# Designing a nanobody against guanylate kinase

The target, guanylate kinase: MVQKGPRPLVLCGPSGSGKSTLLKRLLKEFPDKFGFSVSHTTRAPRPGEKDGIHYHFTNKDDMLAAIEKGEFLETATFSGNMYGTSKKAVEHVRRTGRICVLDIEMEGVKQVKKTDLDPLLVFVMPPSIEELERRLRARNTEQEDALKKRLETAKREIEFGKF

The starting nanobody, numbered sequentially along its chain: QVQLQESGGGLVQPGGSLRLSCAASGLLLLILSYGWFRQAPGKEREFVAMISVLLPRTDYADSVKGRFTISRDNGKNTVYLQMDSLKPEDTAVYYCAASDSMRYGLQKVSYYESWGQGTQVTVSS

Folding the sequences together gives this model.
Amino acid sequence: MVQKGPRPLVLCGPSGSGKSTLLKRLLKEFPDKFGFSVSHTTRAPRPGEKDGIHYHFTNKDDMLAAIEKGEFLETATFSGNMYGTSKKAVEHVRRTGRICVLDIEMEGVKQVKKTDLDPLLVFVMPPSIEELERRLRARNTEQEDALKKRLETAKREIEFGKF
Amino acid sequence: QVQLQESGGGLVQPGGSLRLSCAASGLLLLILSYGWFRQAPGKEREFVAMISVLLPRTDYADSVKGRFTISRDNGKNTVYLQMDSLKPEDTAVYYCAASDSMRYGLQKVSYYESWGQGTQVTVSS
């Protein structure tokens, strides 16, 4: 079988690690190459929310059954409602030819690795890029252009890891 | 670094309304979600609402459902919290927060790395 699209991109790292900076720069440089899966929730839709756009709205019984069948990569419960990232939602993005971006916890990473999605894992650690940026700026010895080049190099190294 | 500045707090009677604003500045590329939290004296900081930057997604604490609305103005890098039907138990310092995550369930303080100084909301007759 021919594989149906590019490998998903899994962004890993603790809160504050710089994942958002990387992602926003990738979206700016490559605006049509990335997509996001629509998550599931058991909460009721609010006015103006549409199924399949804001969430896949479901109920707890159906979601528990789907979890037991292994249809979810990751789930969580907050304020009595369940949320999740399904395998089908990720595959849907891949079928459009776009790299599905996943911001999931390590347990979800383990689940994605068990699938045939062949994810590209990018671990973003806060002390590497952000510490370097802070130190370079604090020394006031480099111009903004040089700093941007160092940040772009880190971005390119992450992109290189996809191949 | 991200700077967050809240405004719009004040004194209001029960049943009244307030609109809080949070202006974001600095390295806005670090932000994928905004949250509002609140802290009453002697209590832990608790989740109120969140909004995603990249996804059409919002979530609310059960205690404010149907009364509070979070929104954004992309052109001004500003997040709002419209608070209607206010009750005395809504009295607290309200904090704006920012996170580099786009996960669902960003309802814990630990997911947010940037915080404003807070604005006082007092609901009293």

All structures and outcomes here are a model's predictions, and none has been verified by measurement.

## Asp100→Arg/Tyr104→Arg

What happens when two of the binder's CDR3 residues become arginine? The variant ranks far lower than the starting design, which remains the baseline. Asp100 hydrogen-bonds to the backbone of target Gly16, Ser17 and Gly18, while Tyr104 lies against target Ser39, Ala76, Tyr83 and Gly84. With the arginines, the model cannot place the binder reliably, so neither replacement can be singled out.

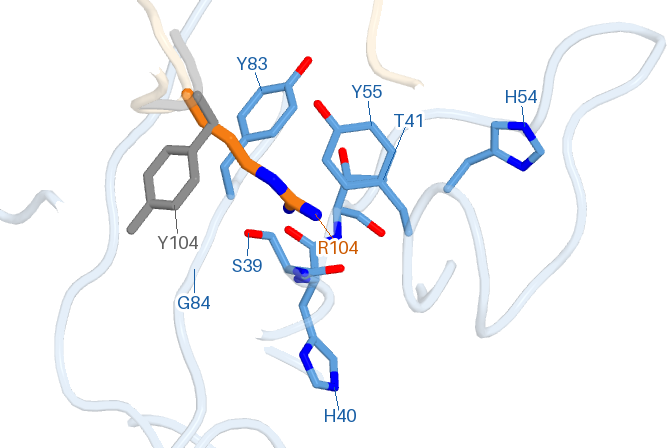
Tyr104→Arg, laid onto the earlier pose near target Ser39, Tyr55 and Tyr83, with the old side chain gray, the new one orange and target residues blue. Each close-up shows one of several predicted models, with close polar atoms joined by dashes; the text counts only contacts that most of the models share.

## Leu30→Phe/Ser101→Ala

How does a larger CDR1 side chain fare alongside a smaller one in CDR3? The pair scores below the baseline. Phe30 keeps leucine's backbone hydrogen bond to target Ser20, but Ala101 lacks the hydroxyl that bonds to target Asp103. That loss is a plausible cause, though the round does not isolate it.

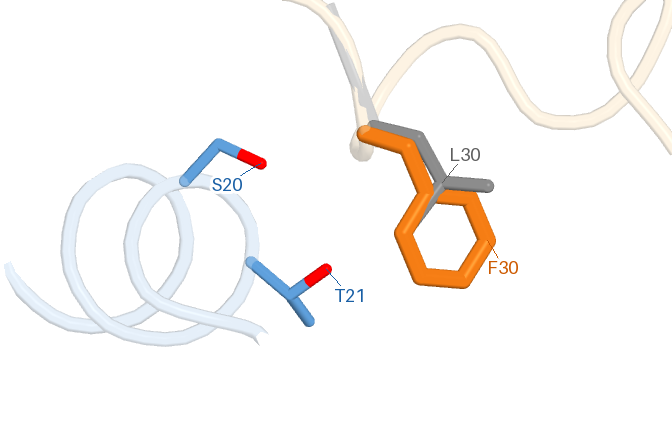
Leu30→Phe near target Ser20 and Thr21, with the old binder laid onto the new pose.

## Tyr104→Glu/Gly105→Trp

Can CDR3's aromatic ring move one position along? This variant ranks worse. Glu104 hydrogen-bonds to target Ser39 and Tyr55 but gives up tyrosine's bonds to target Glu74. Trp105 covers Glu74, Ala76, Phe78, Tyr83 and Gly84, much of it the tyrosine's former ground. Placing a carboxylate near the acidic Glu74 may be costly.

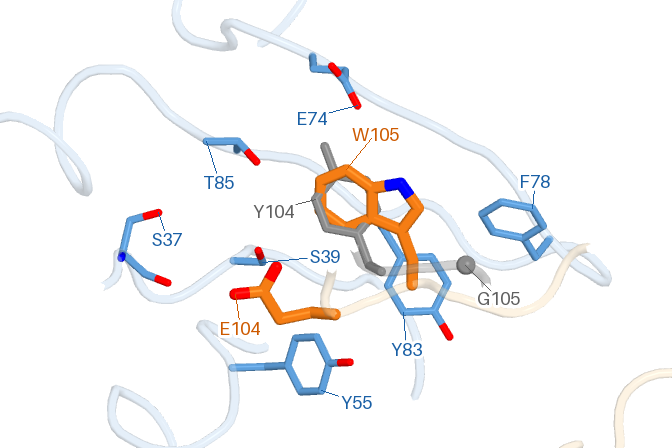
Tyr104→Glu/Gly105→Trp among target Ser39, Tyr55, Glu74, Phe78 and Tyr83.

## Gln107→Phe

Does position 107 of CDR3 prefer an amide or a ring? Phenylalanine is predicted to boost binding and enters the baseline. Glutamine rests against target Phe78 and hydrogen-bonds to Ser79. The ring forfeits that bond but meets both Phe78 and Tyr83, an aromatic patch that probably suits a flat, nonpolar partner. Binder Tyr111 also gains a hydrogen bond to target Glu105.

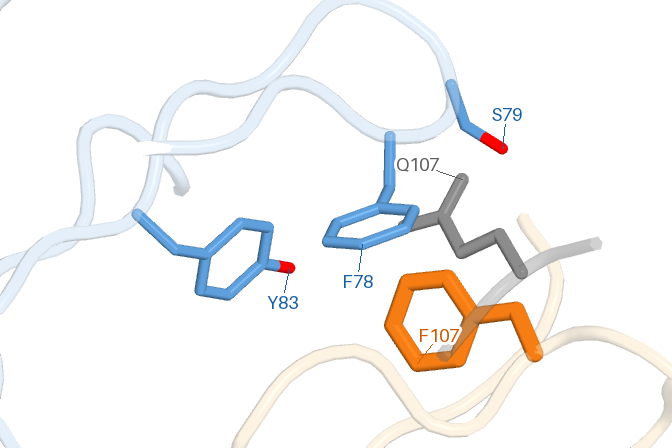
Gln107→Phe beside target Phe78, Ser79 and Tyr83.

## Phe107→Arg/Tyr111→Val

What if two CDR3 rings give way to arginine and valine? The design scores far below the baseline. The replacements remove the ring against target Phe78 and Tyr83 and the hydroxyl bonded to target Glu105. No dependable pose emerges, and either loss could matter.

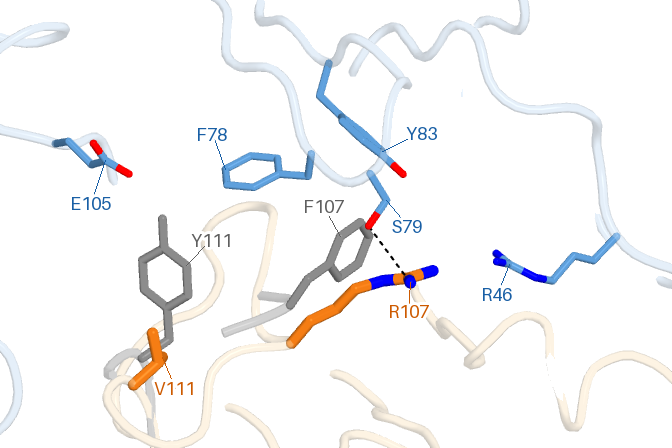
Phe107→Arg/Tyr111→Val with target Phe78, Tyr83 and Glu105.

## Asp59→Gly

How much does this CDR2 side chain matter? Without it, the nanobody is predicted to bind worse. In the baseline, Asp59 forms salt bridges with target Arg43 and Arg46 and a hydrogen bond with Tyr55. Glycine holds no lasting contact, and hydrogen bonds gained elsewhere apparently cannot replace the charge pairing.

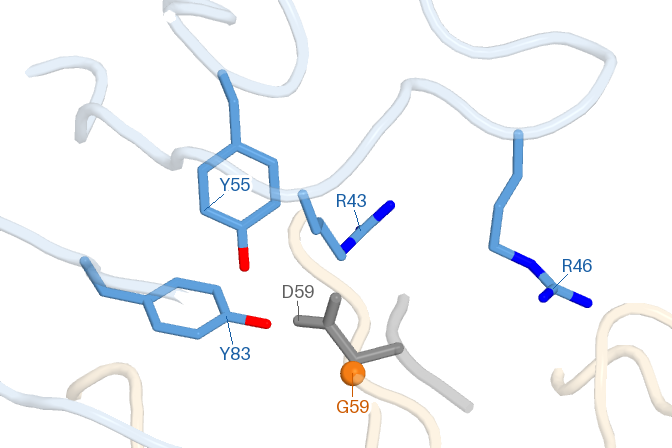
Asp59→Gly near target Arg43, Arg46 and Tyr55.

## Gly105→Asn

What does a small polar side chain do at this CDR3 position? The variant ranks about level with the baseline, which keeps its glycine. Gly105 only grazes target Phe78, whereas asparagine rests against Ala76. It finds no hydrogen-bond partner on the target, which may be why it adds nothing.

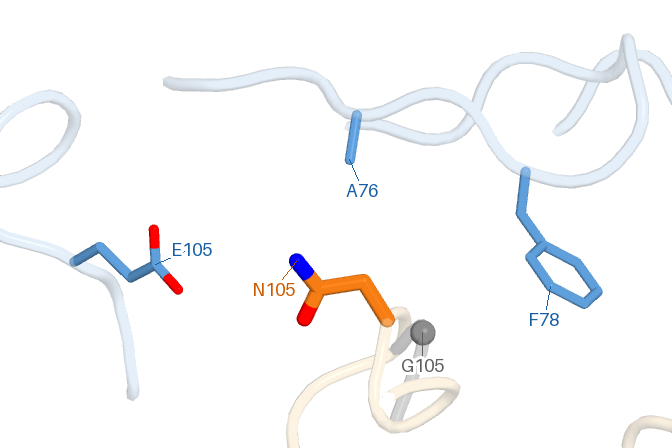
Gly105→Asn near target Ala76 and Phe78.

## Leu55→Trp

How does CDR2 take a bulkier hydrophobic residue? Tryptophan ranks far lower. Both side chains contact target Phe36, so the contacts do not explain the drop. The larger ring may simply fit poorly.

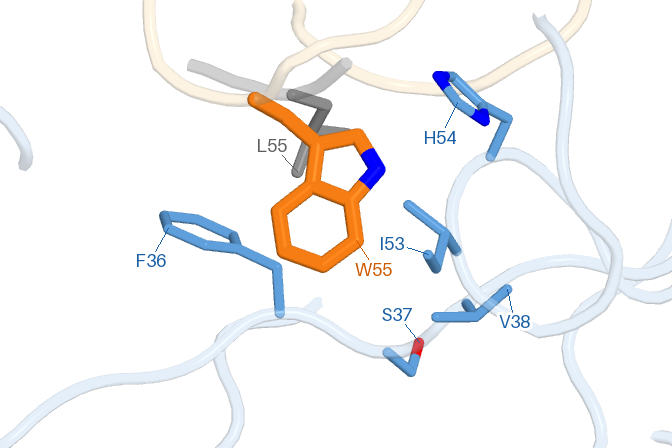
Leu55→Trp beside target Phe36, Ile53 and His54.

## Gly105→Trp

What does this CDR3 tryptophan do by itself? It scores about the same as the baseline and is not carried forward. Unlike glycine, it spreads over target Glu74, Ala76, Tyr83 and Gly84, but binder Leu29, Leu54 and Arg57 each lose a contact, perhaps cancelling the gain. This points to Glu104 as the likelier liability in the earlier pair, although the baseline has since changed.

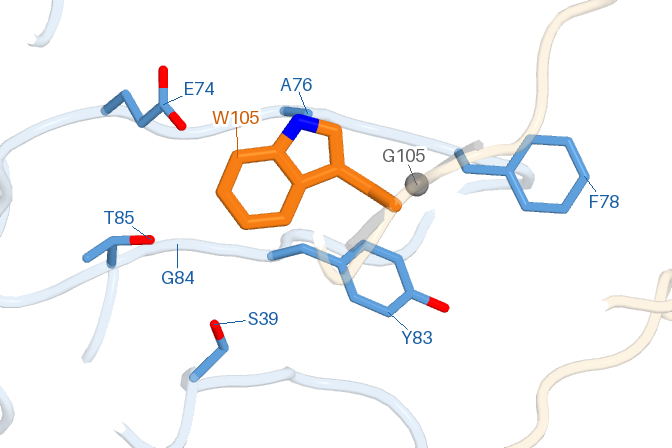
Gly105→Trp among target Glu74, Ala76, Tyr83 and Gly84.

## Pro56→Asp

Is a carboxylate preferable to proline in CDR2? The replacement is predicted to diminish binding. Proline merely brushes target Ile53 and His54, while aspartate lies against His54 and hydrogen-bonds to it. The contacts therefore do not account for the result. Proline's rigidity may help shape the loop.

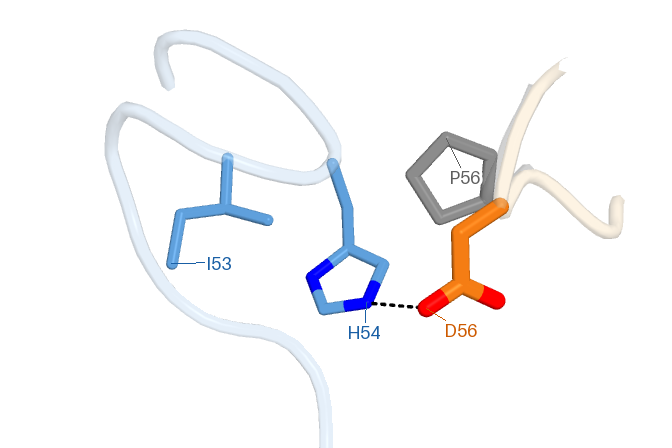
Pro56→Asp beside target Ile53 and His54.

## Leu30→Glu/Met102→Trp

What comes of an acid in CDR1 and a large ring in CDR3? The pair ranks higher and becomes the baseline. Glu30 keeps the backbone bond to target Ser20. Trp102 retains methionine's contacts with target Leu23, Phe36, Val101 and Asp103, reaches Leu11 and Leu102 as well, and hydrogen-bonds to the Val101 backbone. Filling this hydrophobic pocket is a plausible explanation, but neither replacement is tested alone.

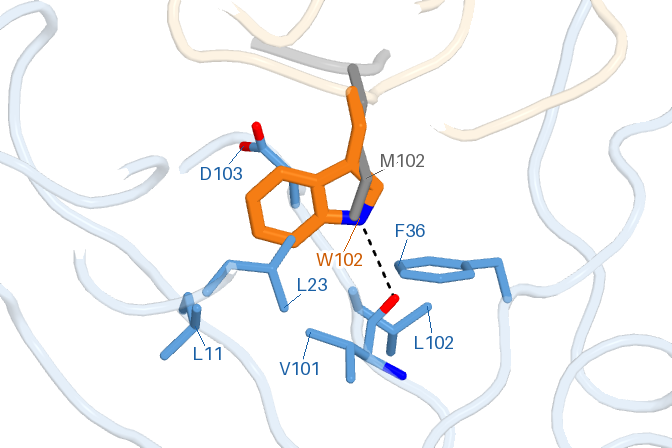
Met102→Trp among target Leu11, Leu23, Phe36, Val101 and Leu102.

## Tyr104→Thr

How does a much smaller hydroxyl-bearing residue fare here in CDR3? Threonine scores above the baseline and is carried forward. Tyrosine at this stage hydrogen-bonds to the backbone of target Glu74 and Thr75. Threonine bonds to Ser39 instead, while staying against Ser39, Tyr83 and Gly84. Since Glu104 also reached Ser39, the advantage may lie in doing so with a compact, uncharged side chain.

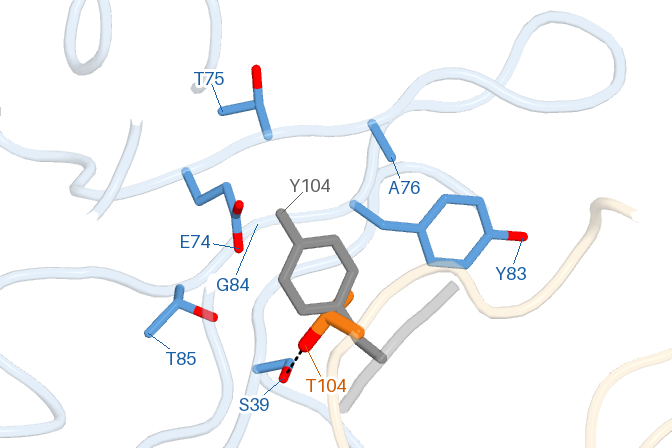
Tyr104→Thr near target Ser39, Glu74, Tyr83 and Gly84.

## Glu30→Ile/Arg103→Tyr

What follows when CDR1 and CDR3 each lose a charge? The variant ranks worse. Ile30 preserves the backbone bond to target Ser20, although neighboring CDR1 contacts shift. Tyr103 still touches target Glu74 and Glu105 but cannot form arginine's salt bridges with them. The acidic patch probably favors a cation, though isoleucine may share the cost.

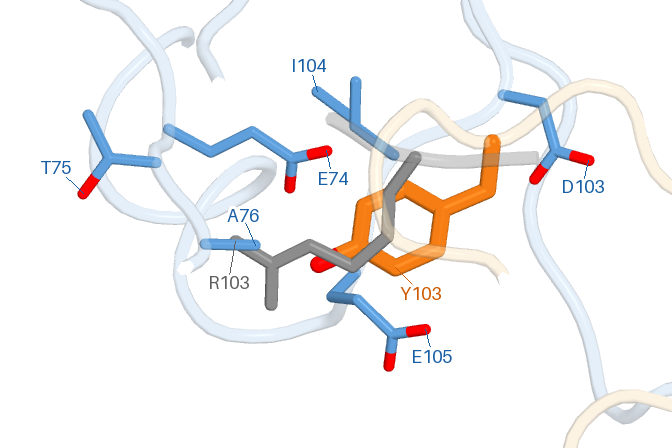
Arg103→Tyr near target Glu74, Asp103 and Glu105.

## Phe107→Ile

Can a branched aliphatic side chain stand in for this CDR3 ring? Isoleucine is predicted to bind far worse. It keeps contact with target Phe78 but loses Tyr83. Hydrophobicity alone seems insufficient: of the residues tried here, only phenylalanine is seen to span both rings.

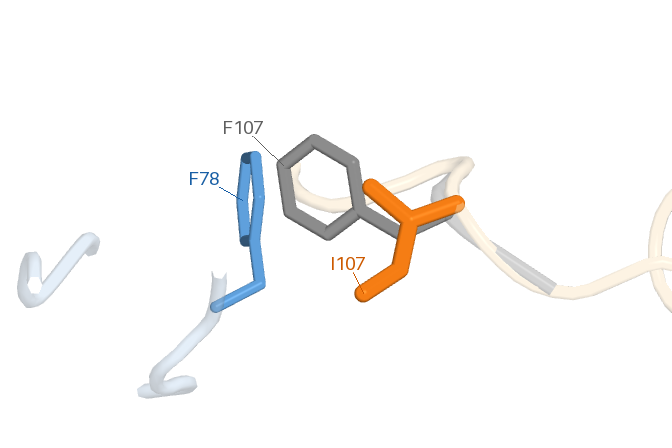
Phe107→Ile beside target Phe78, with the old binder laid onto the new pose.

## Asp100→Val/Thr104→Tyr

How does CDR3 fare with valine at 100 and its original tyrosine at 104? The design ranks far lower, and the baseline stands. Asp100 bonds to the backbone of target Gly16 and forms a salt bridge with Lys19, whereas valine only skims Ser20. Tyr104 trades the Ser39 bond for its former backbone bonds. Tyrosine alone already ranks below threonine, but this larger drop suggests that losing the aspartate also hurts.

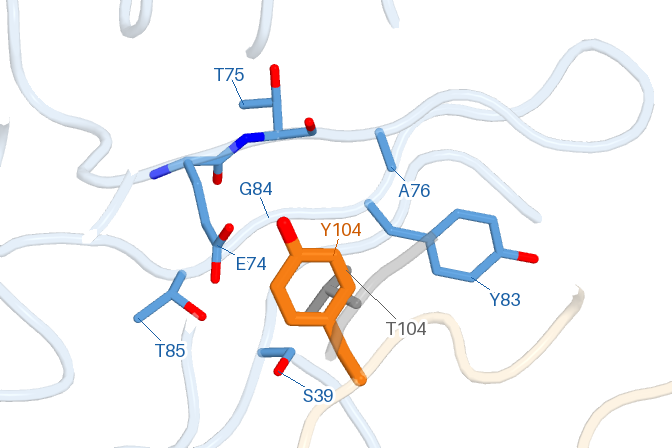
Thr104→Tyr near target Ser39, Glu74, Thr75 and Tyr83.

## The resulting design

The best design carries Leu30→Glu/Met102→Trp/Tyr104→Thr/Gln107→Phe. It ranks far higher than the start, and its interface is predicted with confidence.

Its sequence: QVQLQESGGGLVQPGGSLRLSCAASGLLLEILSYGWFRQAPGKEREFVAMISVLLPRTDYADSVKGRFTISRDNGKNTVYLQMDSLKPEDTAVYYCAASDSWRTGLFKVSYYESWGQGTQVTVSS

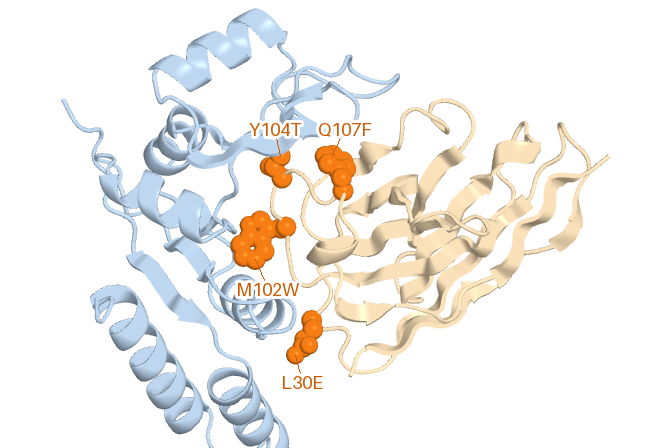
The final complex, with the target pale blue, the binder pale orange and side chains that differ from the start as orange spheres.

## What this target wants

The predictions favor a binder whose CDR3 matches several distinct patches. Single replacements support an aromatic ring at 107 against target Phe78 and Tyr83, and a small hydroxyl-bearing residue at 104 beside target Ser39. Paired replacements suggest, less firmly, tryptophan at 102 for the hydrophobic pocket, aspartate at 100 for target Gly16 and Lys19, and arginine at 103 for target Glu74 and Glu105. They also hint that Ser101 and Tyr111 are worth keeping for their bonds to target Asp103 and Glu105.

In CDR2, the predictions favor aspartate at 59 facing target Arg43 and Arg46, leucine at 55 against target Phe36, and proline at 56. CDR1 holds target Ser20 and Lys24 largely through its backbone, helped by the side chains of Leu29 and Leu32.

The changes to avoid are those that strip paired charges, put tryptophan at 55 or remove the ring at 107. Extra contacts, as at 56 and 105, do not by themselves improve predicted binding.